# Substitutions in a minibinder against the DNA polymerase III beta subunit

The surface this binder covers is a patch of beta strands bordered by loops, on the DNA polymerase III beta subunit of Enterobacteriaceae. It offers a few hydrophobic side chains among polar and charged ones.

Target sequence: MITVKRAEYLSALTCAGVKDVRYYINGIFFDSEGFIVATDGHRLFCGKATTEGESVIINVKAKPPAKFDHVIINTERHSATFIDDKAQEVLTSPIEIIDGRFPDWRRVSHFKPGKVEAIGIHMPYLADAAKCSKYFDKKANGVLEMQDSASATRFRLGQDAYMLIMPVRM

Starting sequence of the 66-residue binder: MIITVKIPEHFKTLRQISKNFGGKLKEVEAAPGQLTFTFKKGKKILKVIRRDYPNYYELDLQEYNQ

The two are predicted to dock like this:
């Protein structure tokens, strides 16, 4: 079984690939050490999840319901159950387990803080970071951490999650 | 307290347990053959440990104060 909170799940969906030829980034990666990760090659989300067994790439077939609190994924039964804050089942969806190798997200997530006077950002990715921050905190205050003009910017989300956004050329 | 529930009824039963406690779900933790649901109401904590058996689930209700 895998369990993940709404904020982390929706943030991962925001960053996942969409009909990418690299089919393995079109899903959500659940790392064996308790992380949920998604990327489209331009931005990456990493947050906490409760995982067991081997790392797995999962595509949940249904769109998330408007209201839910947790997702419970059963890899043996090939299903994902969305529950509310009273543990009531809201929706059960079939899942696909994607057979492929997910990018080395730990290496991509290596972060060396630095100073930079300006960085080019694709503004829709910054808007997505702002949207995701609201899943973690109603005030949507965030911490934006810089490296250099050619390296990812790290947007902190809640206590343990983050989004990396690759810069664009200025 | 330990109760036995039929597999199709377990989420309905969990909702009733949550409603009686009056708290909100904060965590769901997975382990082999087991889920732990943590509900909080102020300083009160209710953990419901679901242990999976072939034809039924056990719900083990454990209430604490922080």
């Amino acid at each position: 079984m895998i369990t993940v909170k709404r904020a982390e799940y929706l943030s991962a969906l925001t960053c996942a690939g969409v009909k990418d030829v690299r089919y393995y980034i079109n899903g959500i990666f659940f790392d064996s050490e308790g992380f949920i990760v998604a990327t489209d090659g331009h931005r990456l989300f990493c947050g906490k999840a409760t995982t067991e067994g081997e790392s797995v790439i999962i595509n949940v077939k249904a769109k998330p319901p408007a209201k839910f609190d947790h997702v419970i994924i059963n890899t043996e039964r090939h299903s994902a159950t969305f529950i509310d804050d009273k543990a009531q089942e809201v929706l059960t969806s079939p899942i696909e387990i994607i057979d492929g190798r997910f990018p080395d997200w730990r290496r991509v997530s290596h972060f060396k803080p630095g100073k930079v006077e300006a960085i080019g950002i694709h503004m829709p990715y910054l808007a997505d970071a702002a949207k995701c921050s609201k899943y973690f905190d109603k005030k949507a205050n965030g911490v934006l951490e810089m490296q250099d003009s050619a390296s990812a910017t790290r947007f902190r989300l809640g206590q343990d999650a983050y989004m990396l956004i690759m810069p664009v050329r200025m | 307290m330990i109760i036995t529930v039929k597999i199709p009824e377990h989420f309905k039963t969990l909702r009733q347990i949550s409603k009686n406690f009056g708290g909100k779900l904060k965590e769901v933790e997975a382990a082999p053959g087991q889920l732990t649901f943590t509900f909080k109401k102020g300083k009160k904590i209710l953990k419901v440990i679901r242990r999976d058996y072939p034809n039924y689930y056990e719900l083990d209700l454990q209430e604490y104060n922080q």

The target's strands carry I72 and I83, along with T3, K5, H70 and T81. Its loops supply M1, T50, E52 and the stretch from D84 to E89. The binder meets this surface mainly with its first helix and its second and third strands.

All structures and changes in binding described here are computed, not measured. Each candidate is made from the running best, which at first is the starting design.

## G23E and E27L

Binder G23, in a loop, hydrogen-bonds through its backbone to target K86, while E27, in the second strand, forms a salt bridge with target K5. The G23E, E27L variant is predicted to bind far less tightly than the running best and is dropped.

No reliable bound structure emerges, so the new contacts are unknown. Leucine cannot pair with lysine's charge, and glutamate may strain a turn that suits glycine. Either could be responsible.

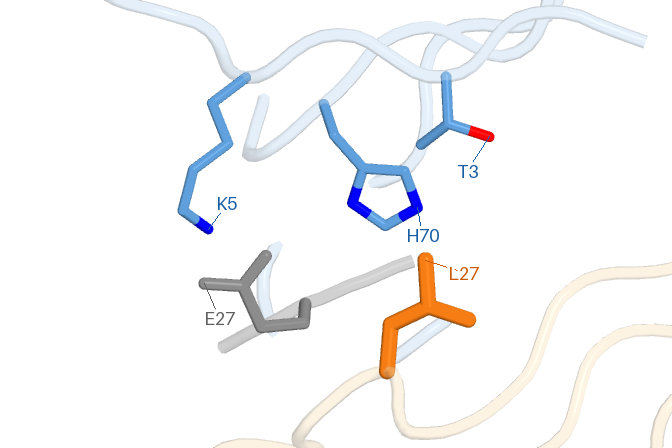
Binder substitution E27L beside target T3, K5 and H70, with the old side chain gray, the new one orange and target residues blue. The close-ups each come from a single predicted structure, whose polar contacts are dashed; the text counts only contacts that most of the models share.

## H10F and G33N

Neither binder H10, in the first helix, nor G33, in a loop, makes a consistent contact with the target. With H10F and G33N, the binder likely ranks above the running best, and both substitutions are carried forward.

The new side chains make no lasting contact either. Elsewhere, binder L14 settles against target A87, while binder S18 and F37 lose their packing against target K86 and I83, respectively. The contacts do not explain the gain, which may come from an adjustment within the binder's fold.

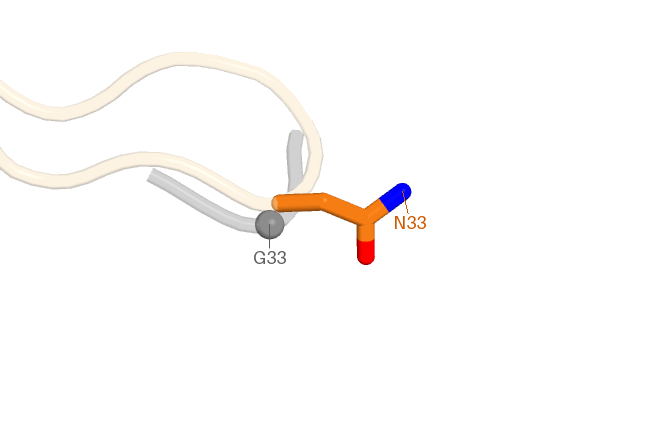
Binder substitution G33N, with no target residue near enough to draw.

## P32K and R50K

This candidate puts lysine at binder P32, a loop residue that grazes target E52, and at R50, a fourth-strand residue that grazes target M1. In the prediction it roughly matches the running best, which stays unchanged.

Binder K32 now rests against target E52, and K50 remains at the fringe of target M1. Opposite charges look attractive, but no salt bridge appears, and water may screen much of their attraction.

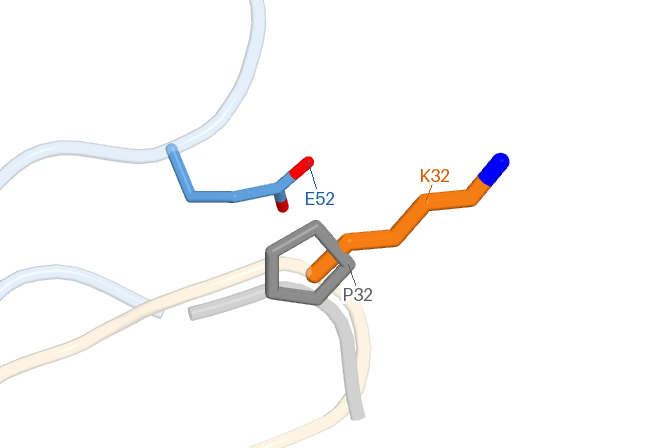
Binder substitution P32K beside target E52.

## L14F and K26N

Binder L14, in the first helix, lies against target A87, and K26, in the second strand, brushes target K5 and H70. The L14F, K26N variant is expected to bind much less tightly than the running best and is discarded.

Both new residues keep the same neighbors, but binder F11 loses its contact with target I72. The larger ring at position 14 may prop the helix away from the hydrophobic patch. Asparagine is also a poor strand former, so the blame cannot be assigned to one substitution.

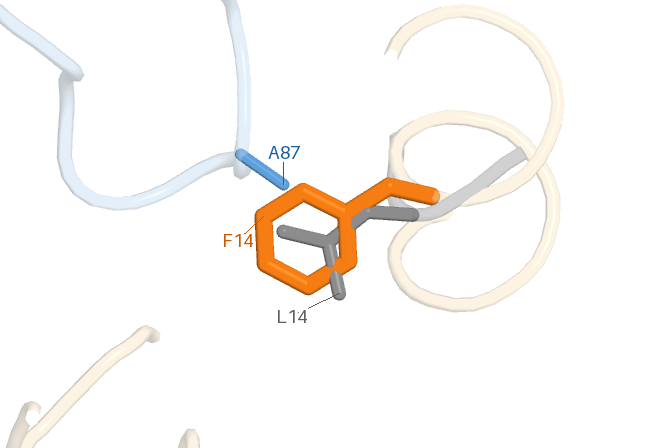
Binder substitution L14F beside target A87.

## I7M

Binder I7 sits in the first helix, without a regular partner on the target. With I7M, the binder likely ranks alongside the running best, so isoleucine stays.

Methionine finds no partner either. Exchanging hydrophobic side chains of similar size outside the interface probably disturbs little.

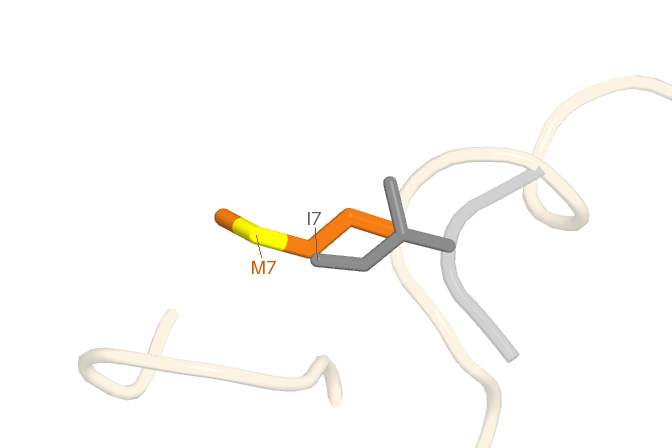
Binder substitution I7M, with no target residue within drawing distance.

## A31E

Binder A31, in the second strand, has only glancing contact with target E52 and here becomes glutamate. The candidate's computed standing is about level with the running best, and it is not adopted.

The contact remains marginal. Two negative charges might repel, but these side chains presumably have room to avoid each other.

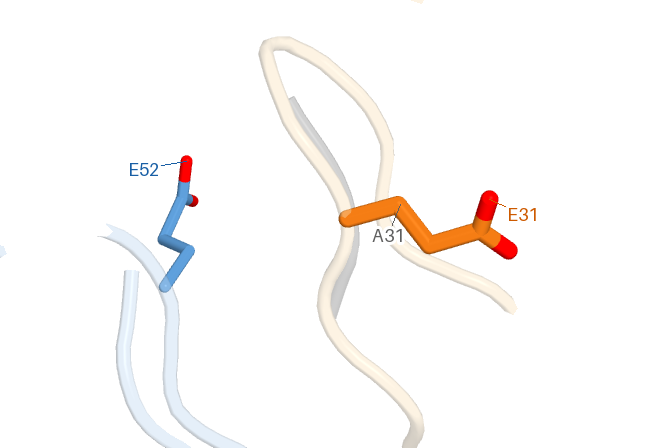
Binder substitution A31E beside target E52.

## L25Y and E29L

In the binder's second strand, L25 nestles against target I83 and D85 and shares a backbone-to-backbone hydrogen bond with D85. Binder E29 leans on target T50. The L25Y, E29L variant is predicted to bind far more weakly than the running best and is set aside.

The binder can no longer be placed on the target with confidence. Tyrosine may be too bulky for leucine's niche, and displacing the strand would endanger its backbone bond. E29L may also contribute.

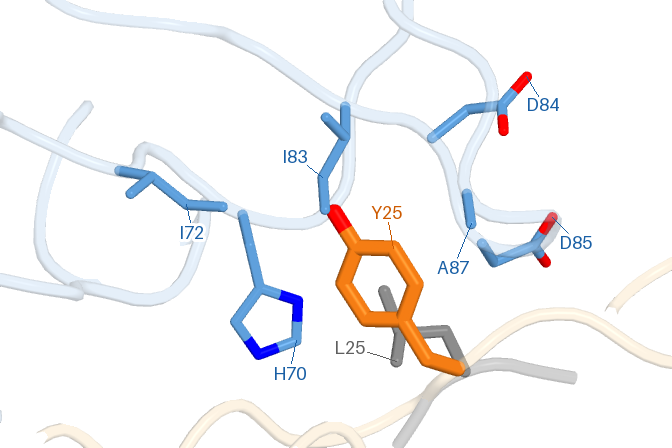
Binder substitution L25Y laid onto the earlier design's pose, among target H70, I72, I83, D84, D85 and A87.

## R15Y and S18D

On the binder's first helix, R15 lies along target Q88 and hydrogen-bonds to it, while S18 hydrogen-bonds to the backbone of target K86. With R15Y and S18D, the binder likely ranks far below the running best, and neither is kept.

Y15 touches target K86 and Q88, and D18 only skims target D85 and K86, so both hydrogen bonds are gone. Binder L25 gains contact with target A87, but binder K24 leaves target D85. The lost bonds are a plausible cause, perhaps compounded by bringing two aspartates together.

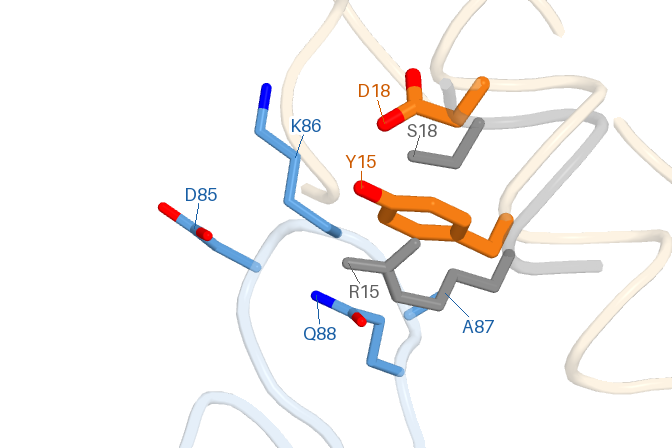
Binder substitutions R15Y and S18D beside target D85, K86, A87 and Q88.

## K26R

Binder K26, the second-strand lysine at the edge of target K5 and H70, becomes arginine. This candidate is predicted to outperform the running best and replaces it.

R26 touches the same residues just as lightly, but its neighbor L25 gains a backbone hydrogen bond to target H70. Arginine keeps a long, positively charged side chain and may help indirectly by seating the strand better. Because it is the only substitution, the gain can be credited to it.

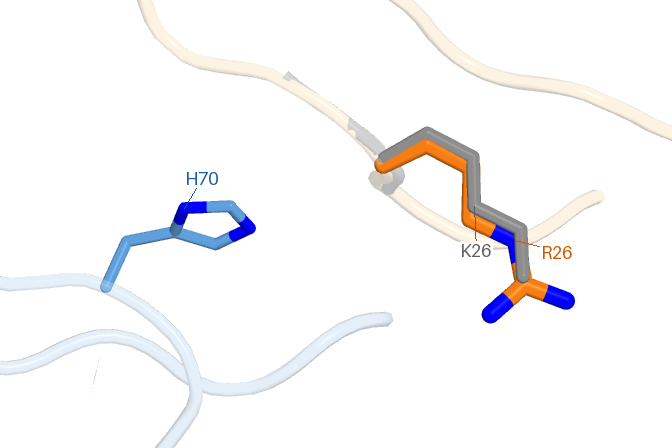
Binder substitution K26R beside target H70.

## A31G and P32K

Binder A31 and P32 sit where the second strand gives way to a loop, both just within reach of target E52. The A31G, P32K variant is modelled as binding more tightly than the running best, and both substitutions are carried forward.

Their contacts with E52 stay faint, but binder A30 now fits against target T50. Adding glycine and removing proline both loosen a backbone, which may let the strand lie closer. P32K brought no clear gain when paired with R50K, but the background has since changed, so that does not isolate A31G.

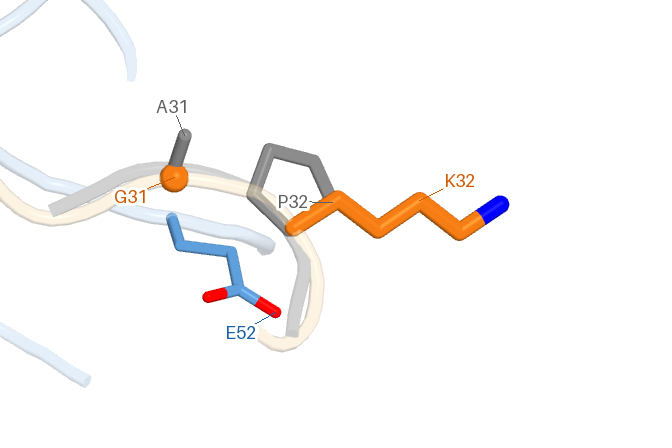
Binder substitutions A31G and P32K beside target E52.

## R50Y

Binder R50, in the fourth strand, scarcely reaches target M1. With R50Y, the binder likely falls far below the running best, so arginine stays.

Tyrosine makes fuller contact with M1, binder F11 reaches target E89, and binder V28 gains a backbone hydrogen bond to target H70. However, the hydrogen bonds from binder R15 to target K86 and from binder L25 to target H70 disappear, as does binder K24's contact with target D85. The ring may shift the whole binder, buying local packing at the expense of its hold on the target loop.

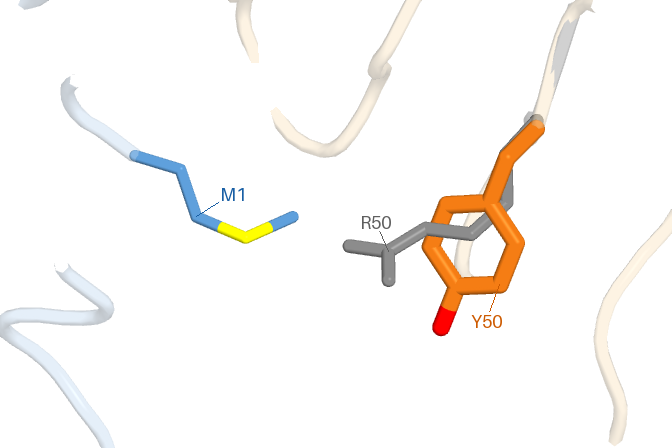
Binder substitution R50Y beside target M1.

## E29Y and L35V

Binder E29, in the second strand against target T50, becomes tyrosine, and L35, in the third strand against target M1, becomes valine. The pair is computed to underperform the running best by a wide margin and is dropped.

Each new residue keeps its partner, yet binder E27 loses its salt bridge to target K5, and binder A30 its packing against target T50. A bulkier residue on one strand and a shorter one on the next may tilt the binder's sheet, though their effects cannot be separated.

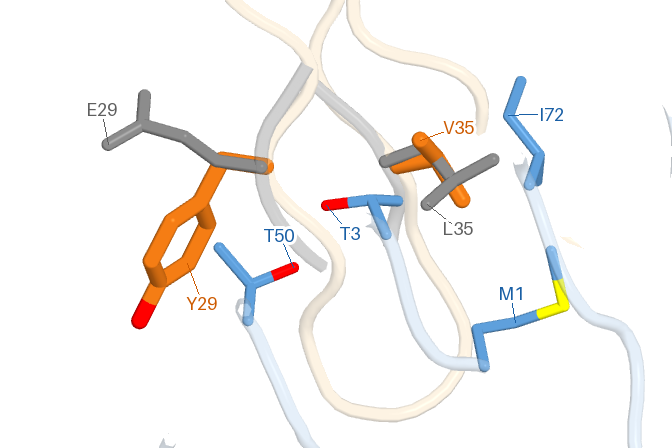
Binder substitutions E29Y and L35V beside target M1, T3, T50 and I72.

## V28Y

Binder V28, in the second strand, sits among target T3, H70 and I72, with its backbone hydrogen-bonded to T3. The V28Y variant is predicted to bind far less tightly than the running best and is discarded.

There is no trustworthy bound structure to inspect. Valine is compact and suits a strand, and the likeliest reading is that tyrosine cannot fit while the backbone stays close enough to bond.

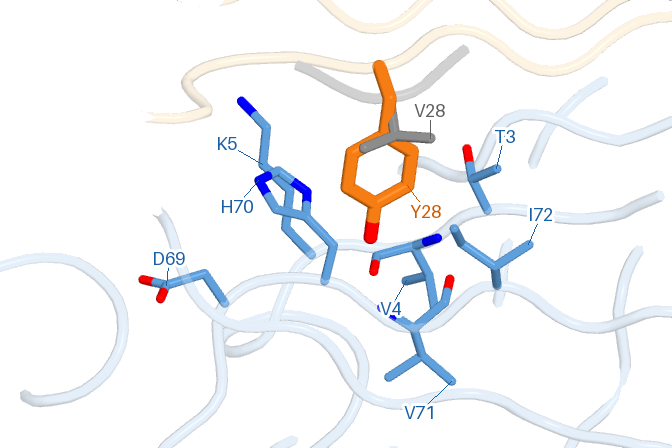
Binder substitution V28Y laid onto the earlier design's pose, with target residues including T3, K5, H70 and I72.

## R15L and A30Y

Binder R15, on the helix, hydrogen-bonds to target Q88 and the backbone of K86. Binder A30, in the second strand, contacts target M1 and T50 and makes a backbone hydrogen bond to T50. With R15L and A30Y, the binder likely ranks below the running best, which stands.

L15 still touches Q88 but forms neither hydrogen bond. Y30 keeps its backbone bond and M1 contact, while trading packing against T50 for target E52. Binder L25 loses its hold on target H70, although binder V28, K32 and L35 gain contacts with target H70, E52 and I72, respectively. These gains apparently fail to offset the losses.

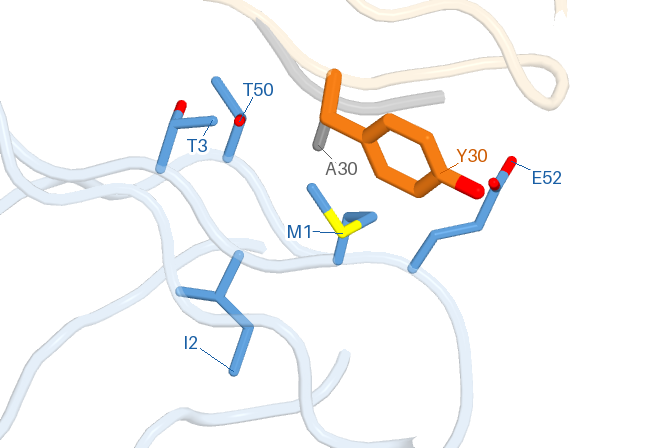
Binder substitution A30Y beside target M1, I2, T3, T50 and E52.

## R15Q and N33Y

Here binder R15, with its bonds to target K86 and Q88, becomes glutamine, and loop residue N33, which brushes target E52, becomes tyrosine. The candidate is expected to underperform the running best and is not kept.

Q15 rests against Q88 without either hydrogen bond, and Y33 has no persistent contact. Binder F11 and L35 gain contacts with target E89 and I72, but binder L25 loses its bond to target H70, and A30 its packing against target T50. Glutamine is polar but may lack arginine's reach. Tyrosine, leucine and glutamine all forfeit the hydrogen bonding at position 15, which suggests arginine matters, though each comes with a second substitution.

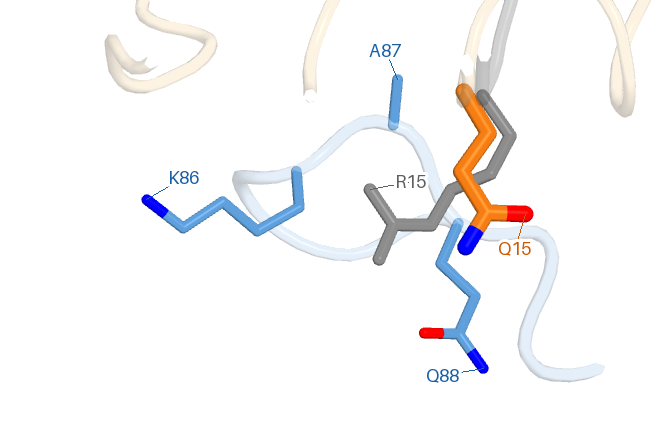
Binder substitution R15Q beside target K86, A87 and Q88.

## L25M and G31Y

Binder L25 contacts target H70, I83, D85 and A87, with backbone hydrogen bonds to H70 and D85. Farther along the same strand, G31 grazes target E52. The L25M, G31Y variant is predicted to bind less tightly than the running best and is set aside.

M25 loses H70 but keeps its other partners. Binder Y31 and K32 form backbone hydrogen bonds to target E52, binder V28 forms one to target H70, and binder F11 reaches target E89, while binder A30 loses its packing against target T50. Methionine may fill the niche less well than branched leucine, or tyrosine may reshape the end of the strand.

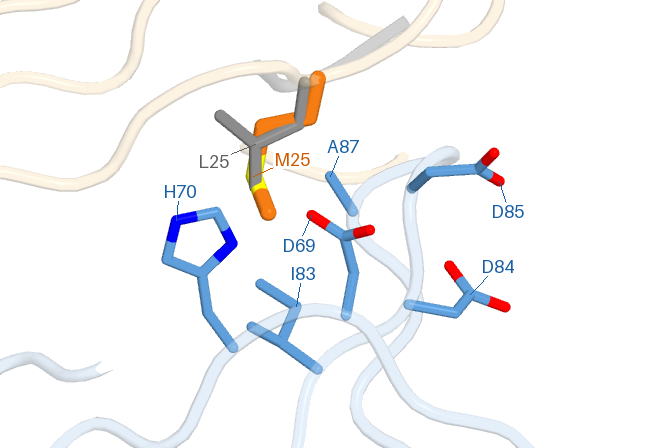
Binder substitution L25M among target D69, H70, I83, D84, D85 and A87.

## The final design and what the target asks of it

The overall best carries H10F, K26R, A31G, P32K and G33N. It is predicted to rank far above the starting design, and its interface is modelled with confidence.

Final sequence: MIITVKIPEFFKTLRQISKNFGGKLREVEAGKNQLTFTFKKGKKILKVIRRDYPNYYELDLQEYNQ

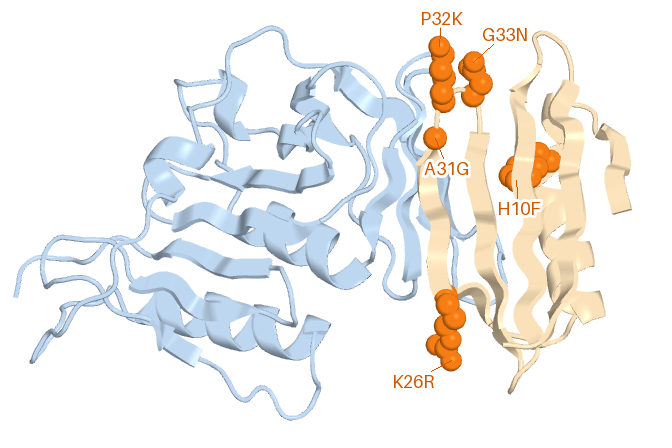
The whole final complex, with the target pale blue, the binder pale orange and side chains that differ from the start as orange spheres.

The predictions favor a binder whose second strand lies close to the target, with backbone hydrogen bonds from L25 to target H70 and D85, from V28 to target T3, and from A30 to target T50. Modest aliphatic side chains suit these positions, and an acidic residue at binder position 27 pairs with target K5. Hydrophobic binder residues complete the cover: F11 and F37 over target I72, F11 also over I83, L14 and F39 at A87, and L35 at M1. Facing target K86 and Q88, the helix does best with the hydrogen-bond donors R15 and S18.

The predicted gains come from the margins of the interface or outside it: arginine at binder position 26, glycine and lysine together at 31 and 32, and the F10 and N33 pair. The predictions disfavor tyrosine at binder positions 28 and 50 most clearly. From paired substitutions, they also caution against aromatic rings at 14, 25, 29 and 30, and against giving up the polar bonds at 15, 18 and 27.